# Editing a nanobody against Immunity protein 50

A methionine at the very start of the target chain lies against two aromatic rings of our starting nanobody, a tyrosine from CDR1 and a tryptophan from CDR3. The target is Immunity protein 50 from Bacillaceae, and the site takes in its N-terminus, the helix and loop that follow, and nearby strands.

Target sequence: MINNIDLITAKTGRFSLGDFKYIVGFFLSFQIELSEKTSLLDIDYIYEVDNNQYIIRLRFYHPEDINFESGGPYHQINFTIDDIRDCGWEDKNYKVFDYEDETLRFYCTQIEVISVKETVYII

Starting nanobody: QVQLQESGGGLVQPGGSLRLSCAASGSVSNIYSQGWYRQTPGNQRELVATIASDGKIDYADSLKGRFTISRENAENTVYLQMNSLKPEDTAIYYCKYVLLLAPWDAEDYWGQGTQVTVSS

This is the structural model for those sequences.
């Protein structure tokens, strides 16, 4: 389950993974707070619904096995999420990947919508 | 076809209380979240409170402590308890359900709104 998808539906009336079209930001960070280690992958996407564009930041908690094959002045994405909680892997709940070109793949424990902002993005 | 009906709005004096409810018609499954929004004339609809299917609750910061969201899962009903009401709480209050149509697809369903007026 993605946390806070209400932030998206409040702007657009719906949510669909198929509406995420491009990656425009990719931010990996490692944090230590009060002896607790946390890693975060924040990806900024262009999300398109009914001739409107939004920049959406998704936060992926504790990303593992990050594989990202980048190139060119923009990155089109056709990603999906597999729920792998039933596969017996502790601390790996989701597989996030580009199903068409395999240019992105990683695992994470939790997925959260951080922000949704109207934008204009021209390739 | 899911339809939402709000009730419990009306006229109340400053410092008073109201309890809003929102019921869904028919059988509703795959609820992602339920919530309350409000709108004053000339302004955008603003968040009041949400409750997710896992029980996570979120409130607008300015309303924390005065308003309480709750739900009754057996009847697919969500409530908003509003206490210590002020004239600036005067608005149309809308309930919203977010339903999952597929594992990674969701859609908003809105009620028609109920008027709350706080005036002496």
């Amino acid at each position: 389950m993605i946390n806070n998808i209400d932030l998206i539906t409040a702007k657009t009336g719906r949510f669909s993974l198929g509406d995420f079209k491009y990656i425009v930001g990719f931010f990996l960070s490692f944090q230590i707070e009060l002896s607790e280690k946390t890693s975060l992958l924040d990806i900024d996407y262009i999300y398109e619904v009914d001739n409107n564009q939004y920049i959406i930041r998704l936060r992926f908690y504790h990303p593992e096995d990050i594989n990202f094959e980048s190139g060119g002045p923009y990155h089109q994405i056709n990603f999906t999420i597999d729920d792998i909680r039933d596969c017996g892997w502790e601390d790996k709940n989701y597989k996030v990947f580009d199903y068409e070109d395999e240019t992105l793949r990683f695992y994470c424990t939790q997925i959260e919508v951080i922000s949704v902002k109207e934008t204009v993005y021209i390739i | 076809q899911v339809q939402l009906q709000e009730s419990g709005g009306g006229l109340v004096q400053p410092g008073g209380s109201l309890r809003l409810s929102c019921a869904a018609s028919g059988s509703v499954s795959n609820i992602y979240s339920q919530g309350w929004y409000r709108q004053t004339p000339g302004n955008q609809r603003e968040l009041v409170a949400t409750i997710a299917s896992d029980g996570k609750i979120d409130y607008a910061d300015s309303l924390k402590g005065r308003f309480t969201i709750s739900r009754e899962n057996a009847e697919n009903t969500v409530y908003l308890q509003m206490n210590s009401l002020k004239p600036e709480d005067t608005a149309i209050y809308y309930c919203k359900y977010v339903l999952l149509l597929a594992p990674w697809d969701a859609e908003d369903y809105w009620g028609q709104g109920t008027q709350v007026t706080v005036s002496s």

Every structure and binding effect here is predicted by computation, and none is measured in a laboratory. Numbering is sequential along each chain and follows no antibody scheme. Each variant is made from the best binder so far, the parent sequence.

## 1. Asp105Gly

In CDR3, binder Asp105 hydrogen-bonds to target Ser16 and rests against it. Does Asp105Gly do anything to binding at all?

Yes, it greatly weakens predicted binding, and no reliable pose emerges. Glycine removes the hydrogen-bonding side chain and may also loosen the loop.

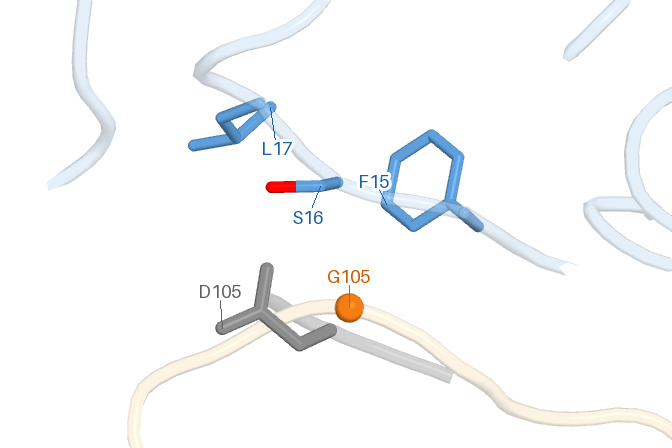
Asp105Gly is laid onto the parent's pose, with the old side chain gray, the new residue orange, and target Phe15, Ser16 and Leu17 blue. Here and below, any dashes link polar atoms that lie close in one sampled model; the text counts only contacts that most of the models share.

## 2. Ser33Tyr, Thr50Lys, Lys96Val, Asp108His

Binder Ser33 hydrogen-bonds to target Asp6, which Thr50 and Lys96 only brush, while binder Asp108 bonds to target Thr9 and Gly13. Is this variant better, worse, or the same as the parent sequence?

Far worse, by prediction. It cannot be placed with confidence. Tyrosine may crowd the target helix, but the four edits cannot be judged separately.

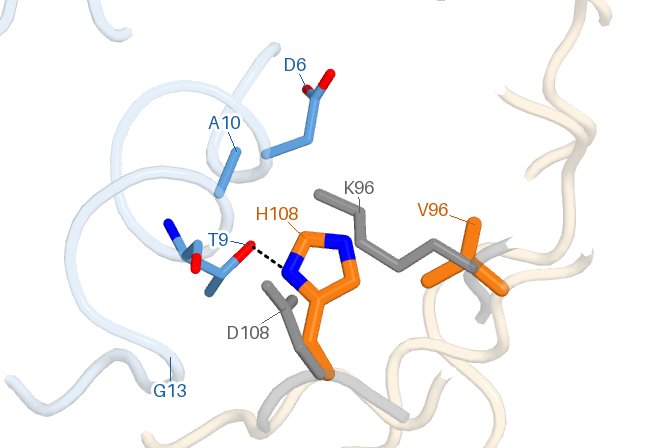
Asp108His and Lys96Val appear with target Asp6, Thr9, Ala10 and Gly13.

## 3. Asp108Asn

Binder Asp108, in CDR3, hydrogen-bonds to target Thr9 and pairs backbones with Gly13. What consequence does Asp108Asn have for binding?

Essentially none is predicted, so aspartate stays. Asparagine keeps those contacts and adds a bond to the Thr9 backbone, suggesting that the negative charge is dispensable.

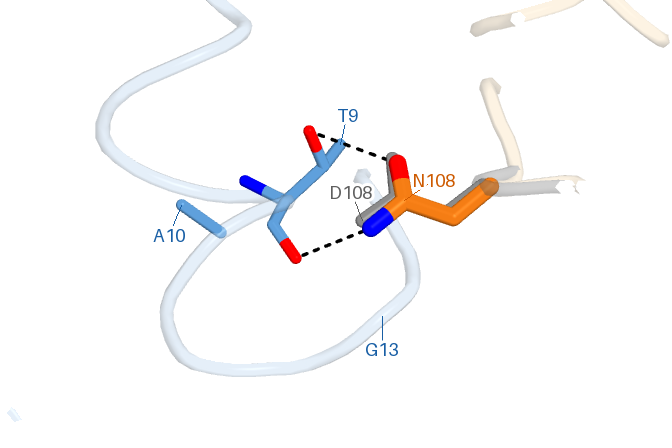
Asp108Asn is shown beside target Thr9, Ala10 and Gly13.

## 4. Tyr32Ile, Ser33Arg, Lys56Leu, Asp105Thr

Binder Tyr32 lies against target Met1, Ile5 and Asp6 and hydrogen-bonds to the backbone of Ile2, Asn4 and Ile5. Ser33 and Asp105 bond to target Asp6 and Ser16 respectively, and Lys56 has no steady partner. What do these edits do to the strength of the complex?

They weaken the modelled complex severely, leaving no trustworthy pose. Isoleucine cannot supply tyrosine's side-chain hydrogen bonds, which is one of several possible causes.

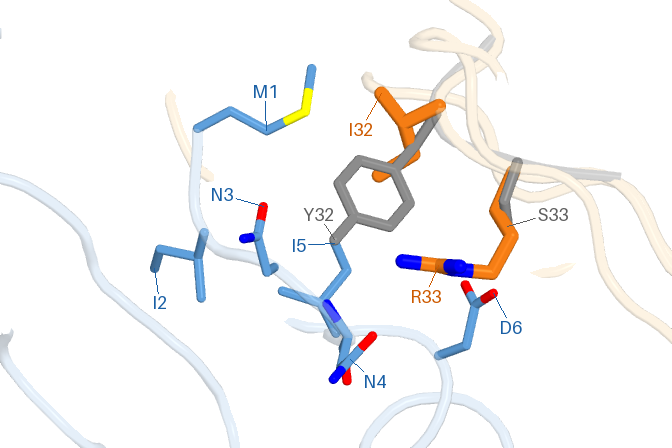
Tyr32Ile and Ser33Arg are laid onto the parent's pose beside target Met1 through Asp6.

## 5. Ser33Arg

Binder Ser33, in CDR1, hydrogen-bonds to the negatively charged target Asp6. Does a positive side chain, through Ser33Arg alone, do anything to binding?

Yes, predicted binding falls sharply, and no convincing complex forms. Opposite charges attract, but arginine probably needs more room than this position offers.

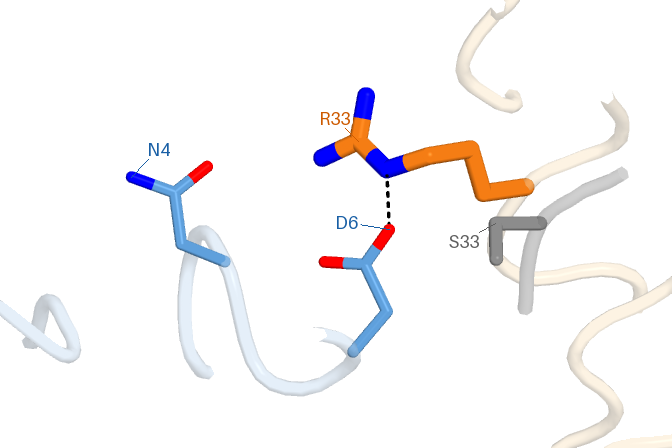
Ser33Arg is drawn with target Asn4 and Asp6.

## 6. Ser33Ile, Lys96Leu, Ala106Ile, Asp108Met

Binder Ser33 and Asp108 hydrogen-bond to the target helix, Lys96 grazes it, and Ala106 pairs backbones with target Phe15. Is a variant with larger or greasier side chains here better, worse, or the same?

Much worse, as computed, with no dependable pose. Lost hydrogen bonds and crowding by the branched isoleucines could both contribute.

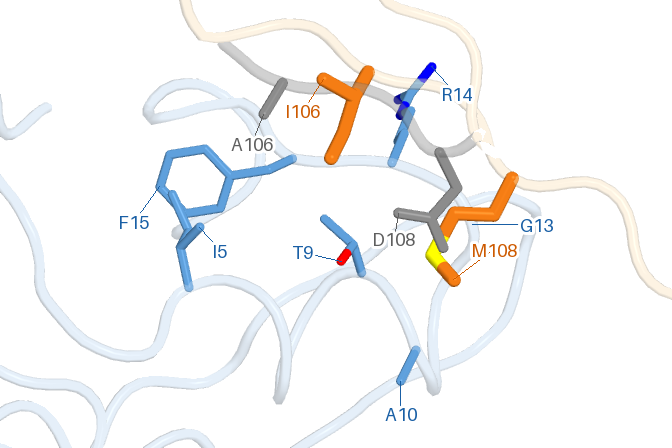
Asp108Met and Ala106Ile appear near target Thr9, Gly13 and Phe15.

## 7. Gln34Glu, Val98Leu, Ala102Gly, Trp104Phe

Binder Trp104 nestles among target Met1, Ile2, Leu17, Ile81 and Tyr94, bonding to the backbones of Leu17 and Ile81. Binder Val98 skims the helix, while Gln34 and Ala102 make no lasting contact. What consequence do these edits have?

Predicted binding becomes weaker. Leu98 presses on target Ile5, Asp6 and Thr9, and binder Lys96 gains a salt bridge to Asp6. Phe104, however, loses both hydrogen bonds and the contacts with Met1 and Tyr94. The losses may outweigh the gains, though no edit is isolated.

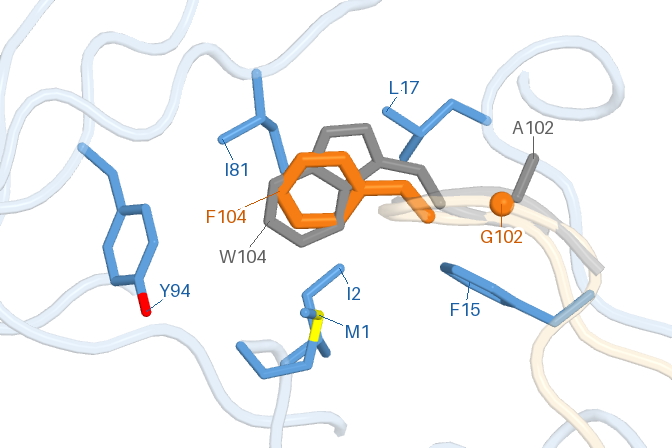
Trp104Phe and Ala102Gly are shown with target Met1, Ile2, Leu17, Ile81 and Tyr94.

## 8. Trp104Tyr

Binder Trp104 occupies that largely hydrophobic pocket around target Leu17 and Ile81. What does Trp104Tyr do to the strength of the complex?

It weakens the predicted complex, and the pose becomes uncertain. Tyrosine is still aromatic, but its hydroxyl may be costly to bury among nonpolar side chains.

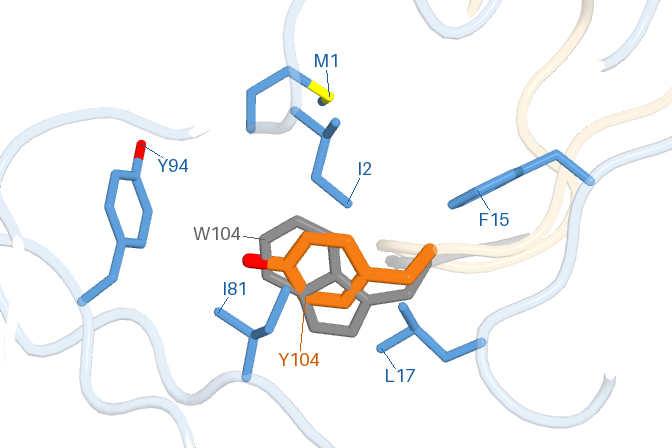
Trp104Tyr appears with target Met1, Ile2, Leu17, Ile81 and Tyr94.

## 9. Asp105Trp

Return to binder Asp105 and its hydrogen bond to target Ser16. Does Asp105Trp do anything to binding?

Yes, it is expected to weaken it, and no firm pose is found. The bulky ring is probably a poor substitute for a carboxylate that can accept serine's hydrogen bond.

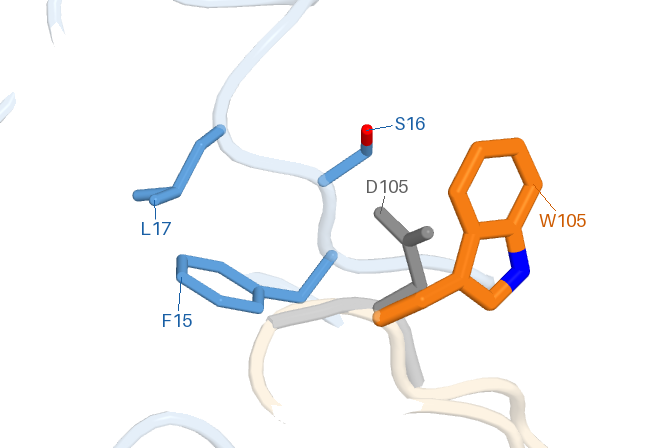
Asp105Trp is drawn beside target Phe15, Ser16 and Leu17.

## 10. Ser33Thr

Ser33Thr keeps the binder hydroxyl that faces target Asp6 and adds one methyl group. Is this variant better, worse, or the same as the parent sequence?

Far worse in the prediction, with no reliable placement. A hydroxyl alone is evidently not enough, and the branch may crowd its neighbours or distort CDR1.

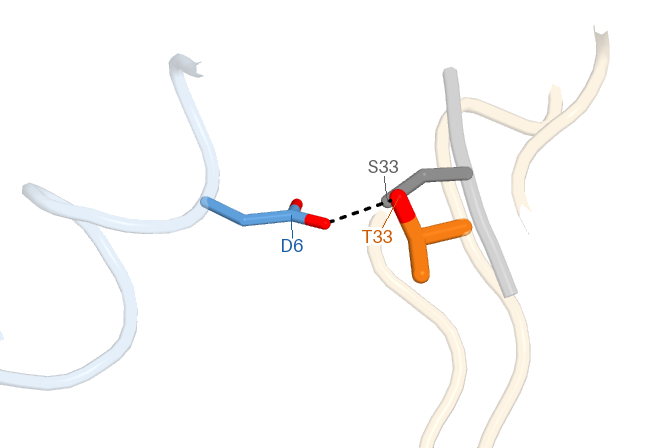
Ser33Thr is shown with target Asp6.

## 11. Tyr32Leu, Leu101Glu, Glu107Arg, Asp108Asn

Binder Tyr32 holds the target's N-terminal segment, and Leu101 has no steady contact. Binder Glu107 brushes target Gly13 and Arg14, while Asp108 bonds to Thr9 and Gly13. What consequence do these edits have for binding?

Computed binding becomes much weaker, without a credible pose. Asp108Asn is neutral alone, so suspicion falls on the others, perhaps the loss of tyrosine or a positive charge near target Arg14.

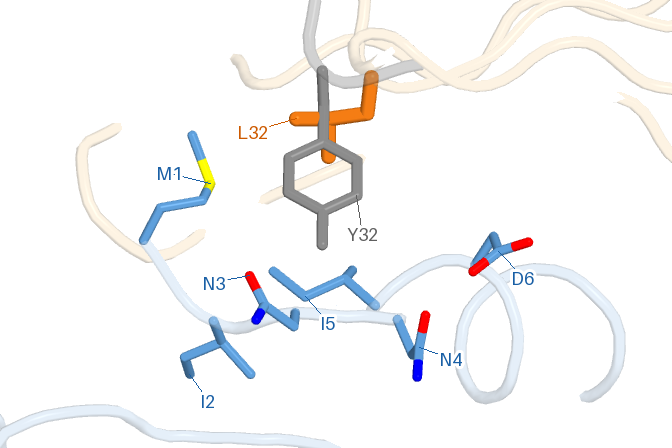
Tyr32Leu appears beside target Met1 through Asp6.

## 12. Asp105Glu

Asp105Glu lengthens the binder side chain at target Ser16 by one carbon. What does it do to the strength of the complex?

It strengthens the predicted complex, and Glu105 enters the parent sequence. Glutamate touches and hydrogen-bonds to Ser16 just as aspartate does, so the contacts do not explain the gain. Its longer reach may allow a more relaxed geometry.

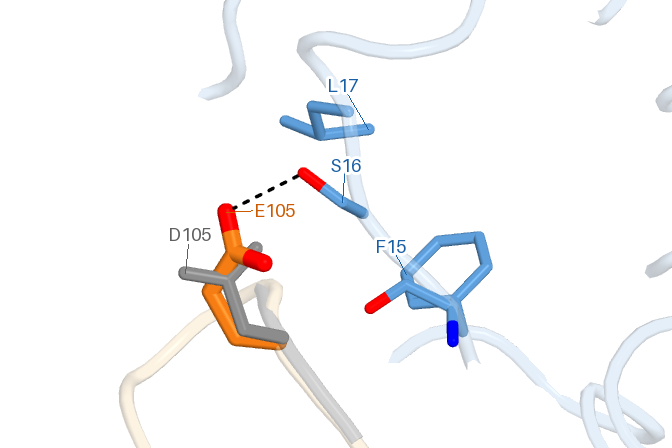
Asp105Glu is shown with target Phe15, Ser16 and Leu17.

## 13. Ser33Asp, Trp104Asp, Ala106Gly, Asp108Asn

Binder Ser33 bonds to target Asp6 and Trp104 fills the pocket, while Ala106 and Asp108 pair with the backbones of target Phe15 and Gly13. Do these edits do anything to binding?

Yes, they weaken predicted binding drastically, leaving the pose unresolved. Plausible causes include an acid facing Asp6 and another in the hydrophobic pocket.

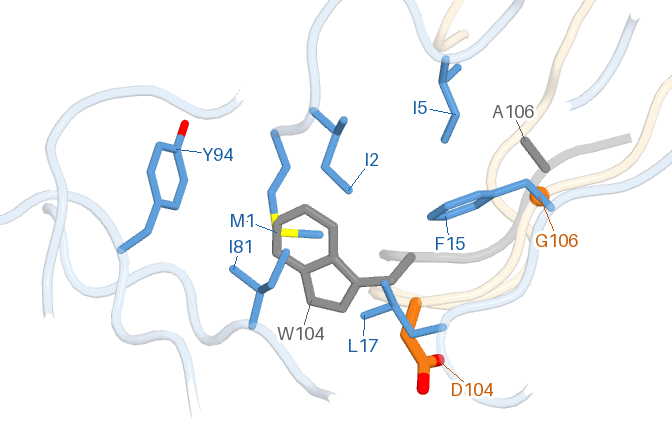
Trp104Asp and Ala106Gly appear with target Phe15, Leu17, Ile81 and Tyr94.

## 14. Asp58Asn

Binder Asp58, in CDR2, makes no consistent contact with the target. Is the Asp58Asn variant better, worse, or the same?

About the same, by prediction, and the parent sequence stands. Asparagine finds no steady partner either, which probably explains why removing the charge matters so little.

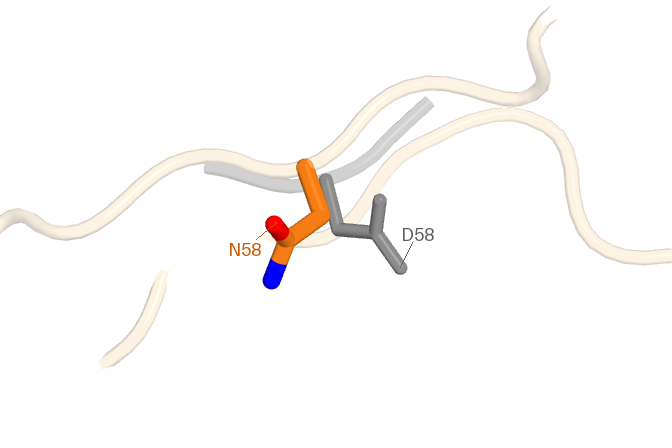
Asp58Asn is shown with no target residue close enough to draw.

## 15. Lys96Tyr

At the base of CDR3, binder Lys96 only grazes target Asp6 and Thr9. What consequence does Lys96Tyr have for binding?

Predicted binding becomes stronger, and Tyr96 is carried forward. It lies against target Thr9 and Ala10, hydrogen-bonding to both backbones and the Thr9 side chain. Binder Tyr37 now meets Ala10, and binder Val98 settles onto Asp6 and Thr9.

In exchange, binder Tyr32 stops packing against Asp6, Ser33 loses its bond to Asp6, and Asp108 loses its bond to Thr9. Broader coverage of the helix seems to more than repay those losses.

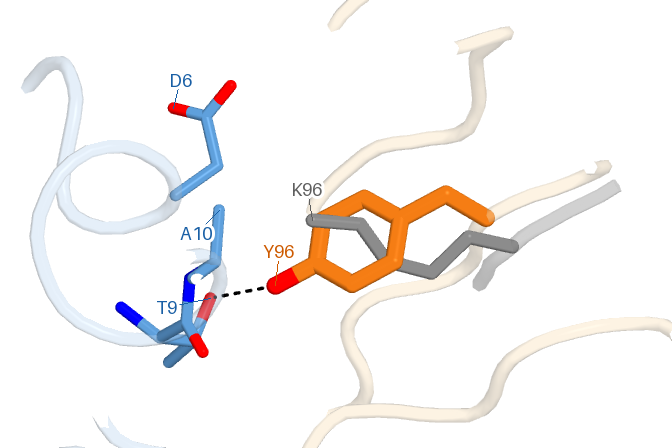
Lys96Tyr is drawn beside target Asp6, Thr9 and Ala10.

## 16. Trp104Phe

Binder Trp104 still touches target Met1, Ile2, Leu17, Ile81 and Tyr94 and bonds to the Ile81 backbone. What does Trp104Phe alone do to the strength of the complex?

Nothing notable is predicted, so tryptophan stays. Phenylalanine gives up Met1 and the hydrogen bond but keeps the other contacts, including Tyr94, which it misses in variant 7. In this parent sequence, a nonpolar ring appears sufficient.

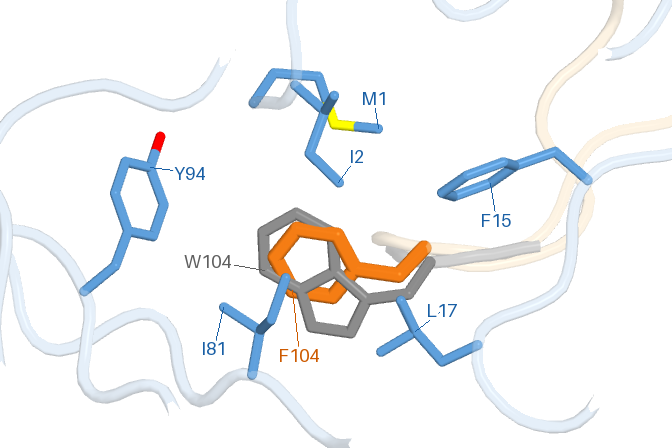
Trp104Phe appears with target Met1, Ile2, Leu17, Ile81 and Tyr94.

## 17. Tyr32Phe, Ser33Thr, Glu105Asp, Asp108Gln

Binder Tyr32 bonds to the target's N-terminal backbone, and Ser33 now just brushes Asp6. Binder Glu105 bonds to target Ser16, and Asp108 rests on Thr9 and Gly13. Do these conservative edits do anything to binding?

Yes, they greatly weaken modelled binding, and no secure pose results. Phenylalanine lacks tyrosine's hydroxyl, Ser33Thr is damaging alone in an earlier parent sequence, and Glu105Asp undoes a gain. Any of these may contribute.

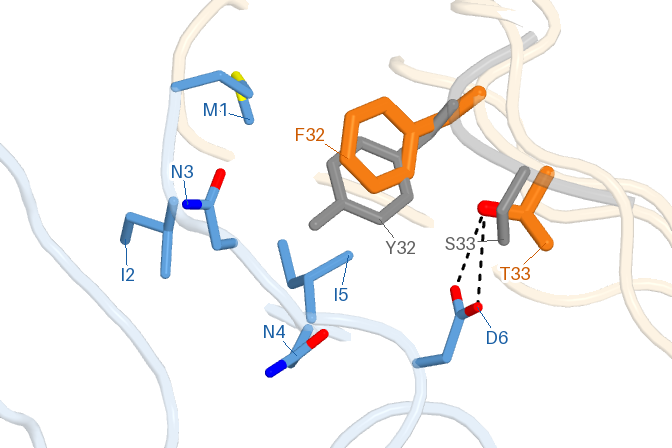
Tyr32Phe and Ser33Thr are shown beside target Met1 through Asp6.

## 18. Gln34Met, Asp58Asn, Pro103Glu, Trp104Phe

Binder Gln34 and Pro103 have no steady target partners, Asp58 now lightly touches target Asn4, and Trp104 sits in the pocket. Is this variant better, worse, or the same as the parent sequence?

Better, as predicted, and all four edits are kept. Glu103 forms a salt bridge with target Arg85, though it also lies against the like-charged Asp83. Asn58 hydrogen-bonds to target Asn4, and Phe104 holds Ile2, Leu17, Ile81 and Tyr94. Met34 makes no steady contact, and binder Leu100 lets go of target Met1. The new polar contacts may explain the gain, but no single edit can take the credit.

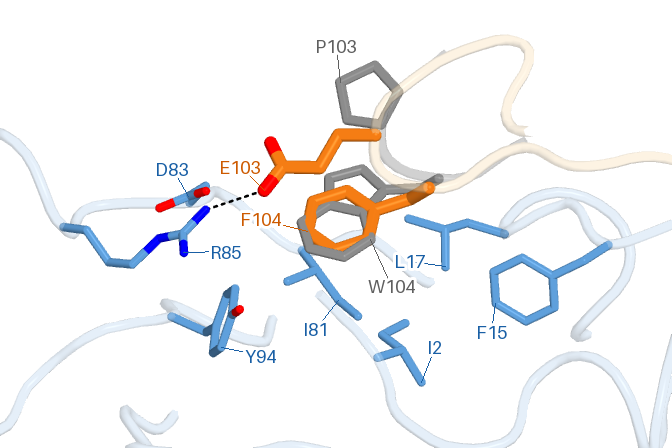
Trp104Phe and Pro103Glu appear with target Leu17, Ile81, Asp83, Arg85 and Tyr94.

## What this target wants

Variant 18 is the best design overall, with a confidently modelled interface and far better predicted binding than the start. It carries Gln34Met, Asp58Asn, Lys96Tyr, Pro103Glu, Trp104Phe and Asp105Glu.

Final sequence: QVQLQESGGGLVQPGGSLRLSCAASGSVSNIYSMGWYRQTPGNQRELVATIASDGKINYADSLKGRFTISRENAENTVYLQMNSLKPEDTAIYYCYYVLLLAEFEAEDYWGQGTQVTVSS

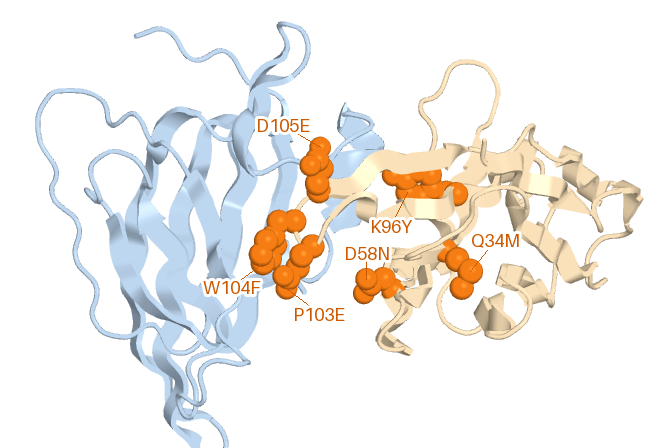
The final complex shows the target in pale blue and the binder in pale orange, with side chains that differ from the start as orange spheres.

The predictions favor an interface built on aromatic binder residues. Tyr32 holds the target's N-terminal backbone, although it is never edited alone. Tyr96 covers target Thr9 and Ala10, supported by binder Tyr37 and Val98. Tryptophan at 104, or phenylalanine in the later parent sequence, fills the pocket of target Ile2, Leu17, Ile81 and Tyr94.

Around these, they favor a small serine at binder position 33 and backbone pairing from 106 and 108, with aspartate or asparagine tolerated at 108. Glutamate is the best residue tried at 105, although its Ser16 contact is not among those of the final model. Binder Glu103 and Asn58 offer partners for target Arg85 and Asn4, with support only as part of a group.

The predictions argue against larger or branched side chains at 33, tyrosine at 104, and glycine or tryptophan at 105. Chemical similarity alone is a poor guide here, since one extra carbon improves predicted binding at 105 and severely weakens it at 33.